Target, a tetratricopeptide repeat-containing protein from Colwellia: MTTKSIIFNTLLASIALSSLVSASASELVLKVAVIKDTVGSKNIMTGDLTTGIKRLTRMNMVEQTFESNMSLCVAYIQSNNKAKSESSCSAAIKSTKSMPLHNEQAIYLKSLSYSNRGIARYFSDNLSGAIDDLTTAISINSNPITKGNLRLISGLSVEPNETRKSLLSD

Starting binder, a nanobody (VHH) of 113 residues: EVQLVESGGGVVQPGGSLRLSCVASRINYRLDVMAWYRQTPGNQRDWLATIVGDSRTVYADSVKGRFTVSRDNAKNTVYLQMNSLRPEDTALYYCRDLMEDYWGQGTLVTVSS

Predicted structure:
Amino acid sequence: MTTKSIIFNTLLASIALSSLVSASASELVLKVAVIKDTVGSKNIMTGDLTTGIKRLTRMNMVEQTFESNMSLCVAYIQSNNKAKSESSCSAAIKSTKSMPLHNEQAIYLKSLSYSNRGIARYFSDNLSGAIDDLTTAISINSNPITKGNLRLISGLSVEPNETRKSLLSD
Amino acid sequence: EVQLVESGGGVVQPGGSLRLSCVASRINYRLDVMAWYRQTPGNQRDWLATIVGDSRTVYADSVKGRFTVSRDNAKNTVYLQMNSLRPEDTALYYCRDLMEDYWGQGTLVTVSS
């Protein structure tokens, strides 16, 4: 079973403006996942969304795959098409139902499909649905991508919990 | 290192109400993203509600309108208010920190006449 290579595209979170914005700008970006070396993936990563969507929609007329639905999900998020990002991201999630339940990569891909739809919903002004999807994503597989996305859309601190230092020499 | 502690479970009549509490064992631990789950014997834990920050909440359809998750920042406590309880709400209830993946030990709620 060949492990799929995953690439992430970054999107600036629209709510990350504050006087405390740190020099670490990478902490202010949402991450969406695309499967590397698949139809349309390079188009998405280089911003050629029109060509990428055209190729993906032609492919989907013949056969929908997890990879094509994930790429189409991301392409519609990036082109700010609210209705089609919702439907394409939902199709990507549906495509994961046939994946092996005990495969670590399949679990990770399921988590990322929910995370992508959460981001689509965030940009569609559906914060409740975005939180629901990111909660589901973390429940499936707890990983830095889905946690980071939830923190950003929620306006939470990116710093982990403070560890209380014990001064006892006991 | 950090333990989440639920409390407030017990026996209640159908149609009754109960409020569960969740606190962390360590002072100054932020409860930024907290969720409530429940589990019946032989089943997976079912997600019920999530609270993010001060007031952003999401609910499972099965409890929407009956359960409310809330936070008291002065007490550093997260609550689950359960109203219109039914026998099928009988379960072990857990709080979970979604950011750090900590679970509480659970508090038992029994809805019985």

The site comprised a helical surface of the target, including Ile131, Thr135, Ser139, Lys147, Leu150, Arg151 and Ser154, together with loop residues Ser142, Leu156, Glu159 and Asn161. The binder initially met it with all three complementarity-determining regions (CDRs) and with framework residues Tyr37 and Trp47. Numbering is sequential along each chain and follows no antibody scheme. All structures and binding outcomes described here were computed, not measured.

D101Y replaced the binder's CDR3 Asp101, which hydrogen-bonded to target Ser142 and formed a salt bridge with Lys147. Predicted binding was essentially unchanged, and the starting sequence remained the working design. Tyr101 packed against the same residues, while binder Tyr37, Thr50 and Val52 gained contacts. This may have offset the lost polar interactions.

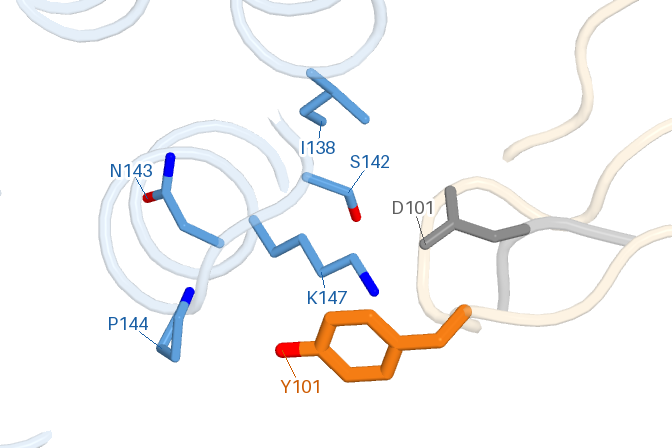
D101Y, with the old side chain in gray, the new one in orange, and target residues including Ser142 and Lys147 in blue. Dashes in these pictures mark polar contacts in a single prediction; a bond that most other predictions lack is treated as absent in the text.

T57A shortened a CDR2 residue that had no persistent contact with the target. The mutant ranked about level with the working design and was not kept. Ala57 was similarly unengaged, which probably explains the indifference.

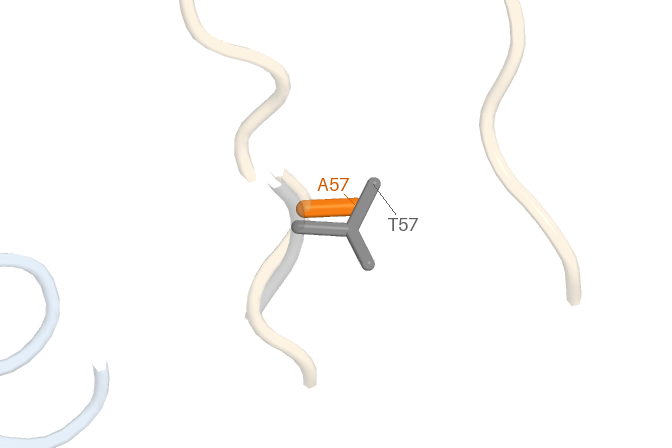
T57A, with no target residue close enough to draw.

R30F altered CDR1 Arg30, which hydrogen-bonded to the backbone of target Glu159, engaged Asn161 and lay near the like charge of Arg151. The modelled interaction got weaker. Phe30 retained the Asn161 contacts and reached target Arg164 and Leu168, but the Glu159 bond disappeared, as did a backbone bond from binder Met99 to target Lys147. These losses apparently outweighed the added packing, the relief of repulsion and a new salt bridge from binder Asp32 to target Arg164.

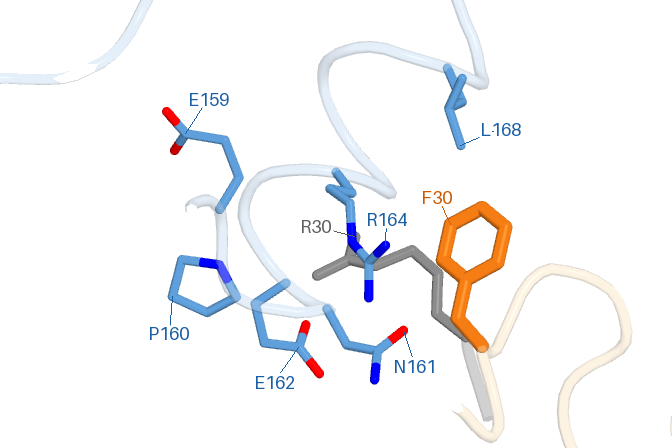
R30F beside target Glu159, Asn161, Arg164 and Leu168.

V52K changed CDR2 Val52, which only grazed target Ile131, Ser154 and Leu156. Predicted binding was much weaker, and the mutant could not be placed reliably on the target. A long, charged side chain was probably ill suited to these largely nonpolar surroundings.

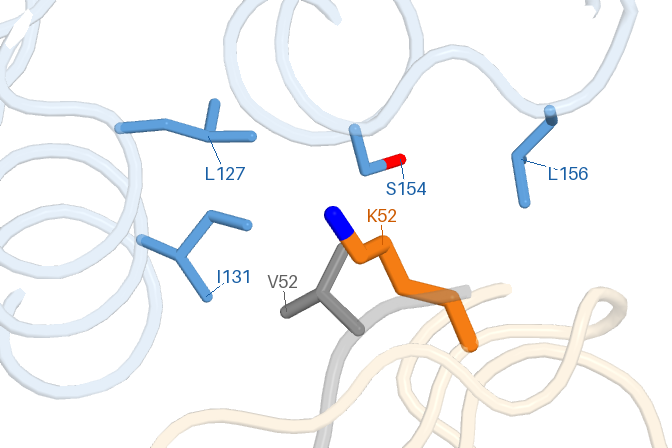
V52K among target Leu127, Ile131, Ser154 and Leu156.

In V33R, arginine took the place of CDR1 Val33, which rested against target Leu150. This mutant ranked far lower. No dependable complex emerged, plausibly because a bulky charged group could not be buried where valine had met leucine.

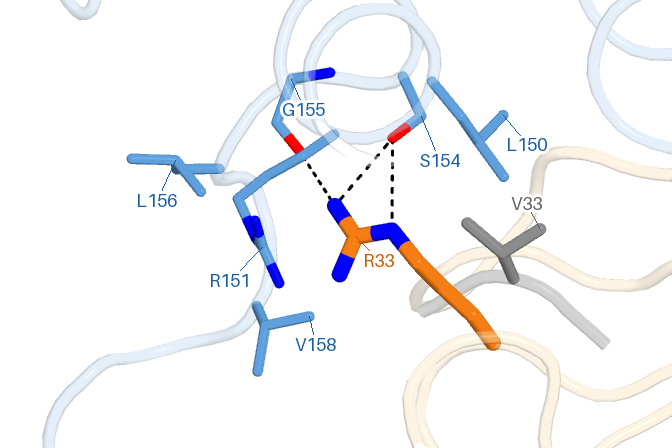
V33R near target Leu150, Arg151, Ser154 and Leu156.

M99Y exchanged CDR3 Met99, which lay along target Lys147 and Arg151 and bonded to Lys147 through its backbone. The swap was expected to reduce affinity sharply. The binding geometry became uncertain, and one possible reason is that a rigid ring could not follow the surface as flexible methionine did.

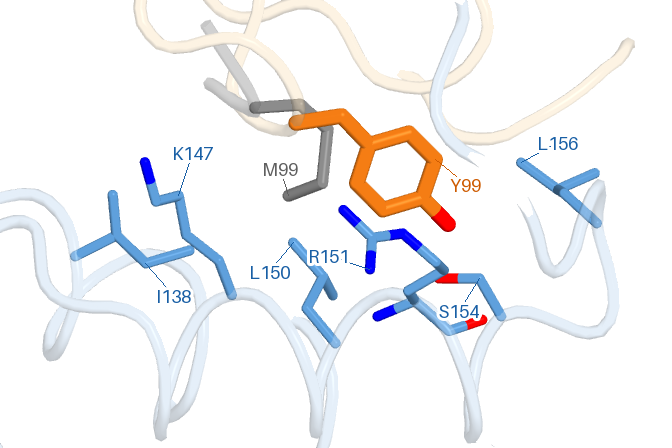
M99Y with target Ile138, Lys147, Leu150 and Arg151.

T50E introduced an acid at CDR2 Thr50, which packed against target Thr135. The modelled interaction got much weaker, with no well-defined arrangement of the chains. Glutamate may have been too long for the space, and its charge may have been repelled by target Asp132.

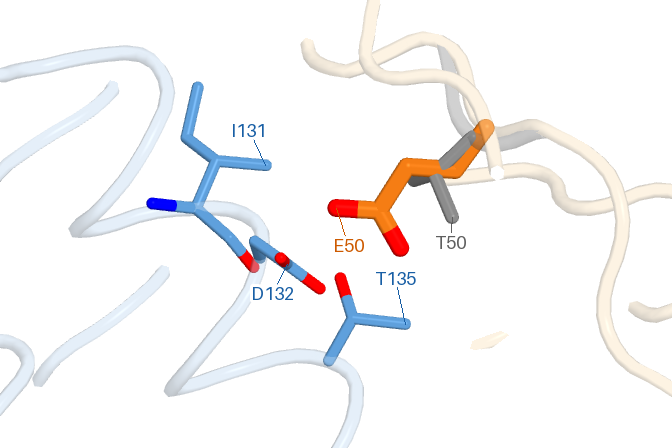
T50E laid onto the earlier design's pose, beside target Ile131, Asp132 and Thr135.

T50L put a hydrophobic residue at the same contact with target Thr135. The mutant was predicted to bind more weakly, and it too lacked a reliable placement. Since both larger residues were disfavored, size was a likely constraint, with charge perhaps explaining the heavier penalty for glutamate.

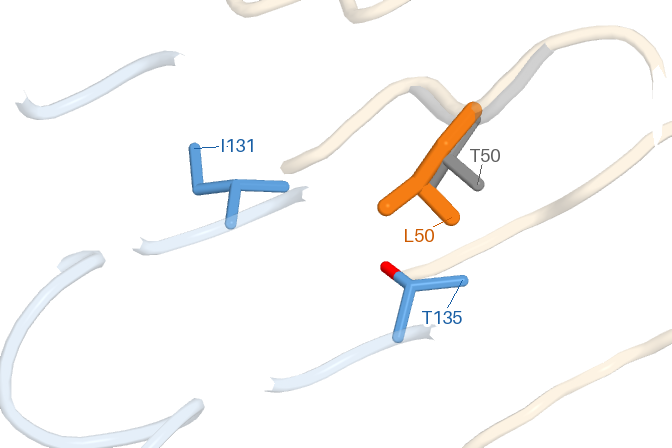
T50L superimposed on the earlier design's pose, with target Ile131 and Thr135.

R30T shortened the CDR1 arginine that engaged target Glu159 and Asn161. Predicted binding was far weaker, and the orientation of the binder was unresolved. Taken with R30F, this suggested that reach toward the target loop mattered: phenylalanine preserved some packing, whereas threonine was probably too short.

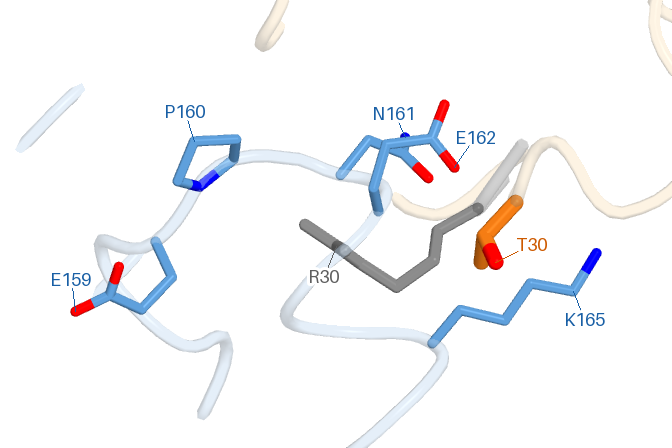
R30T near target Glu159, Pro160, Asn161 and Glu162.

G53N added a side chain to CDR2 Gly53, which was in marginal contact with target Leu156. The mutant ranked higher and became the working design. Asn53 still only brushed Leu156, but binder Thr50 gained a hydrogen bond to target Thr135, and binder Val52 and Met99 packed against target Ser154 and Leu156, respectively. Met99 lost its backbone bond to target Lys147. The benefit seemed indirect, perhaps because replacing glycine restrained the loop.

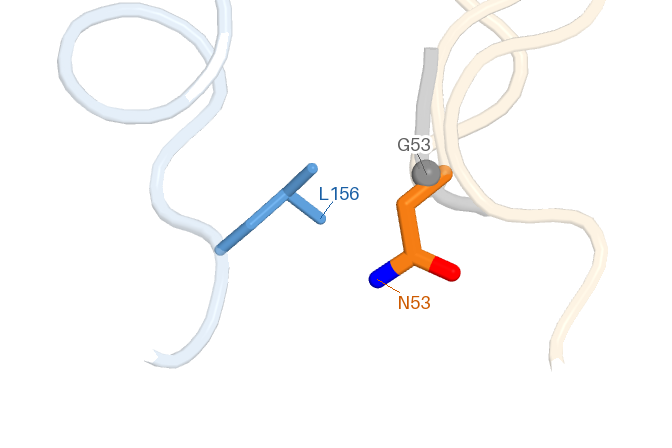
G53N next to target Leu156.

D54P replaced the neighboring CDR2 Asp54, which made no lasting target contact. The modelled interaction got stronger, and G53N+D54P was carried forward. Pro54 also stayed clear of the target, but the binder shifted. Its Val2, Arg30 and Val33 gained packing with target Thr163, Ser157 and Ile138, respectively. Binder Tyr37 lost its bond to target Ser139, while the packing of Trp47 and the hydrogen bond of Thr50 moved from target Thr135 to Ser139. Proline may have favored a loop shape suited to this arrangement, although removal of the charge could also have contributed.

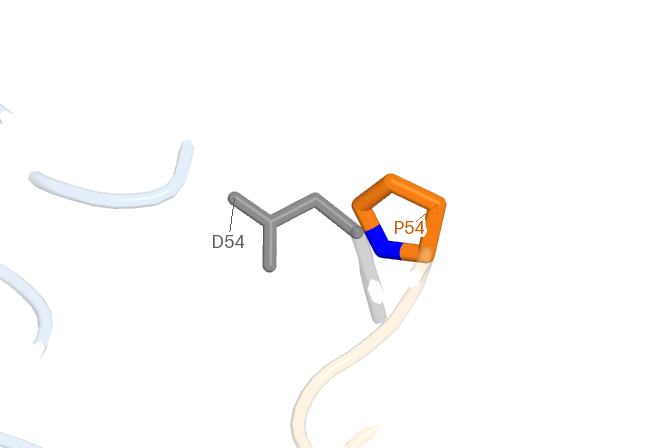
D54P, with the old binder laid onto the new pose and no target residue near enough to draw.

V52I slightly enlarged CDR2 Val52, now seated against target Thr135 and Leu150. The mutant was predicted to bind much more weakly. Ile52 touched Leu150 and Leu156, and the recently gained packing of binder Val2, Arg30 and Val33 was lost. As with lysine, extra bulk here probably kept the binder from settling.

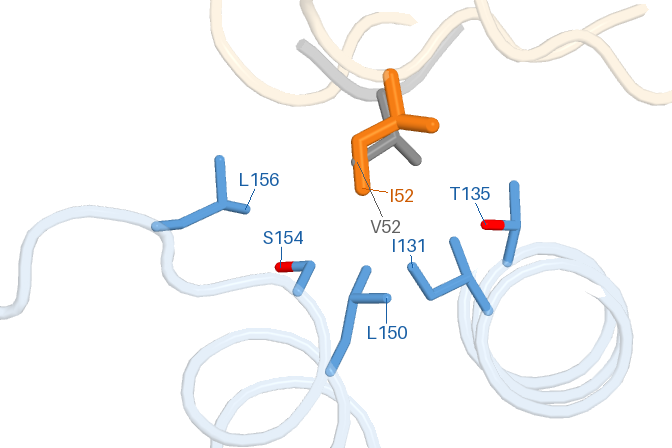
V52I among target Thr135, Leu150, Ser154 and Leu156.

D32N neutralized CDR1 Asp32, which leaned on target Leu156. It ranked far below the working design. Asn32 held no stable contact, binder Arg30 lost its interactions with target Ser157 and Glu159, and binder Val2 left target Thr163. The carboxylate may have helped position CDR1, a role that contact with leucine alone would not explain.

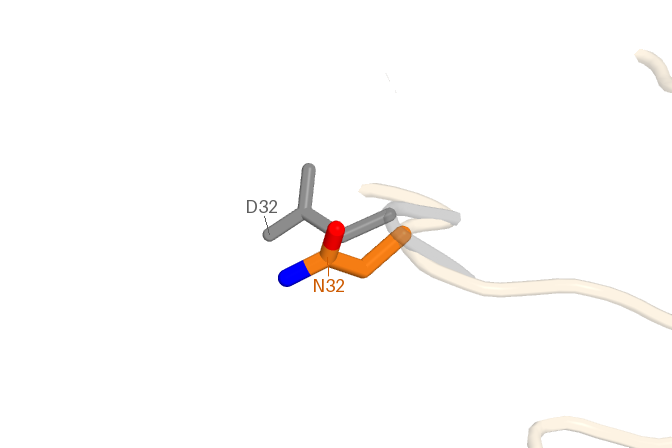
D32N, with the old binder overlaid on the new pose and no target residue within drawing distance.

D101N made the same chemical change at the CDR3 aspartate paired with target Ser142 and Lys147. Predicted binding was weaker. Asn101 engaged neither residue, and binder Arg30 and Met99 lost some packing. Unlike tyrosine in the starting background, asparagine apparently offered nothing in exchange for the salt bridge.

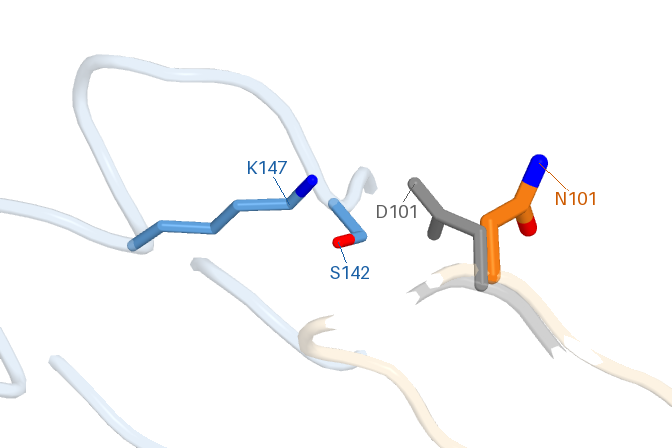
D101N with target Ser142 and Lys147.

R96P placed proline at CDR3 Arg96, which made only glancing contact with target Ser142. The swap was expected to reduce affinity. Pro96 had no consistent partner, and binder Arg30 lost its packing against target Ser157. The contacts explained little, though proline may have distorted the base of CDR3.

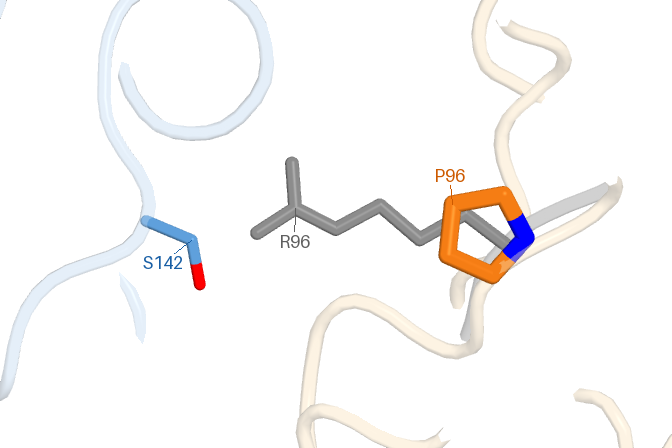
R96P near target Ser142.

T50E was revisited in the shifted complex, where binder Thr50 touched target Thr135 and hydrogen-bonded to Ser139. The mutant ranked far lower and gave no trustworthy binding mode. This arrangement also seemed to leave no room for a long acidic side chain.

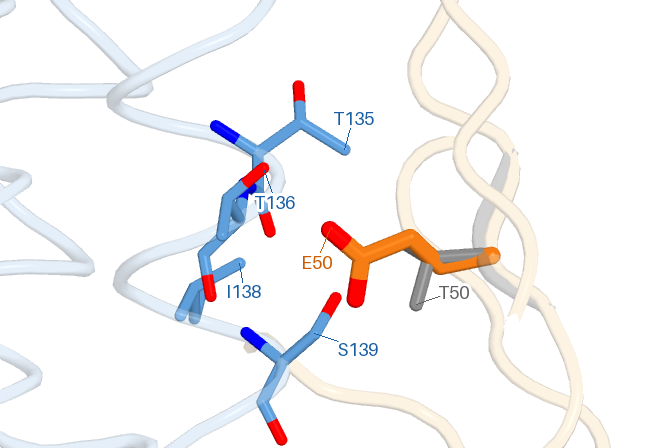
T50E overlaid on the earlier design's pose, with target Thr135, Thr136, Ile138 and Ser139.

N53R lengthened CDR2 Asn53, which skimmed target Leu156. Predicted binding stayed about the same, and asparagine was retained. Arg53 remained peripheral, while binder Arg56 lost a bond to the backbone of target Ser128. This tolerance was consistent with the earlier gain arising from the removal of glycine.

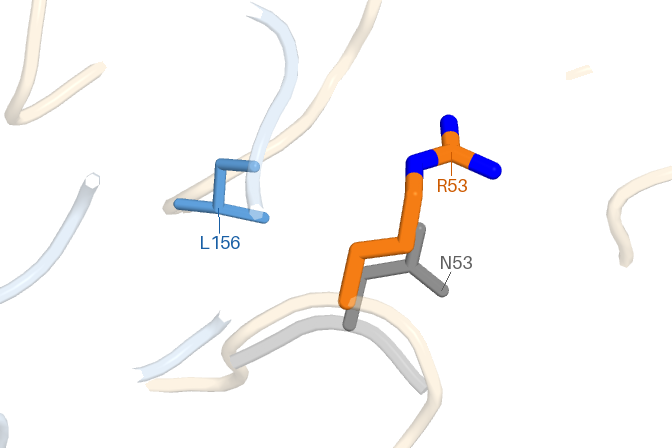
N53R beside target Leu156.

D32H substituted an imidazole ring for the CDR1 carboxylate near target Leu156. The modelled interaction got far weaker, and no convincing complex formed. Together with D32N, this pointed to a need for the charge of aspartate, possibly for attraction to nearby target Arg164.

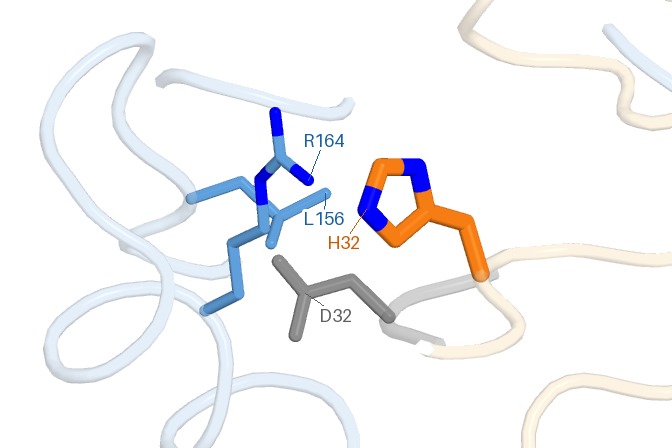
D32H with target Leu156 and Arg164.

The best design overall was G53N+D54P, which ranked far higher than the start and had a confidently predicted interface: EVQLVESGGGVVQPGGSLRLSCVASRINYRLDVMAWYRQTPGNQRDWLATIVNPSRTVYADSVKGRFTVSRDNAKNTVYLQMNSLRPEDTALYYCRDLMEDYWGQGTLVTVSS

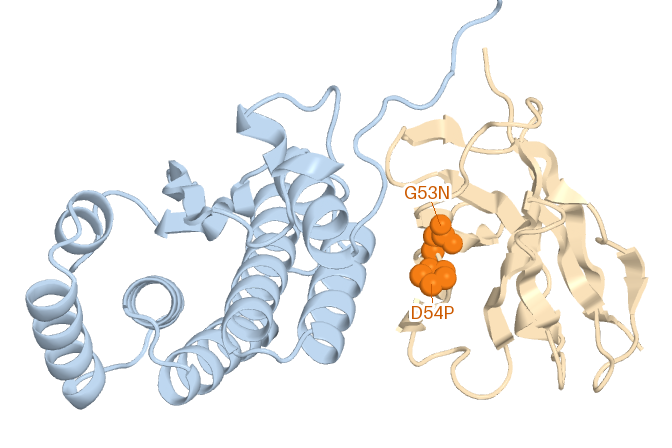
The whole final complex, with the target in pale blue, the binder in pale orange and the G53N+D54P side chains as orange spheres.

The predictions favored a binder that met the target helices with compact side chains: Val33 against target Ile138 and Leu150, Thr50 against Thr135 and Ser139, and Val52 against Thr135 and Leu150. Flexible binder Met99 covered target Ile138, Lys147, Leu150 and Arg151. Around this core, the preferred binder residues were a long hydrogen-bond donor at position 30 for the target loop from Ser157 to Asn161, aspartate at 32, and a residue at 101 able to hold target Ser142 and Lys147 through polar bonds or aromatic packing. Binder Arg26 and Arg56 formed modelled salt bridges with target Glu162 and Asp132, respectively, but were never varied. The predictions disfavored the larger residues tried at binder positions 33, 50, 52 and 99, replacement of Arg30 or Asp32, asparagine at 101 and proline at 96. The predicted gains came from CDR2 positions 53 and 54, where residues that hardly met the target probably improved the seating of those that did.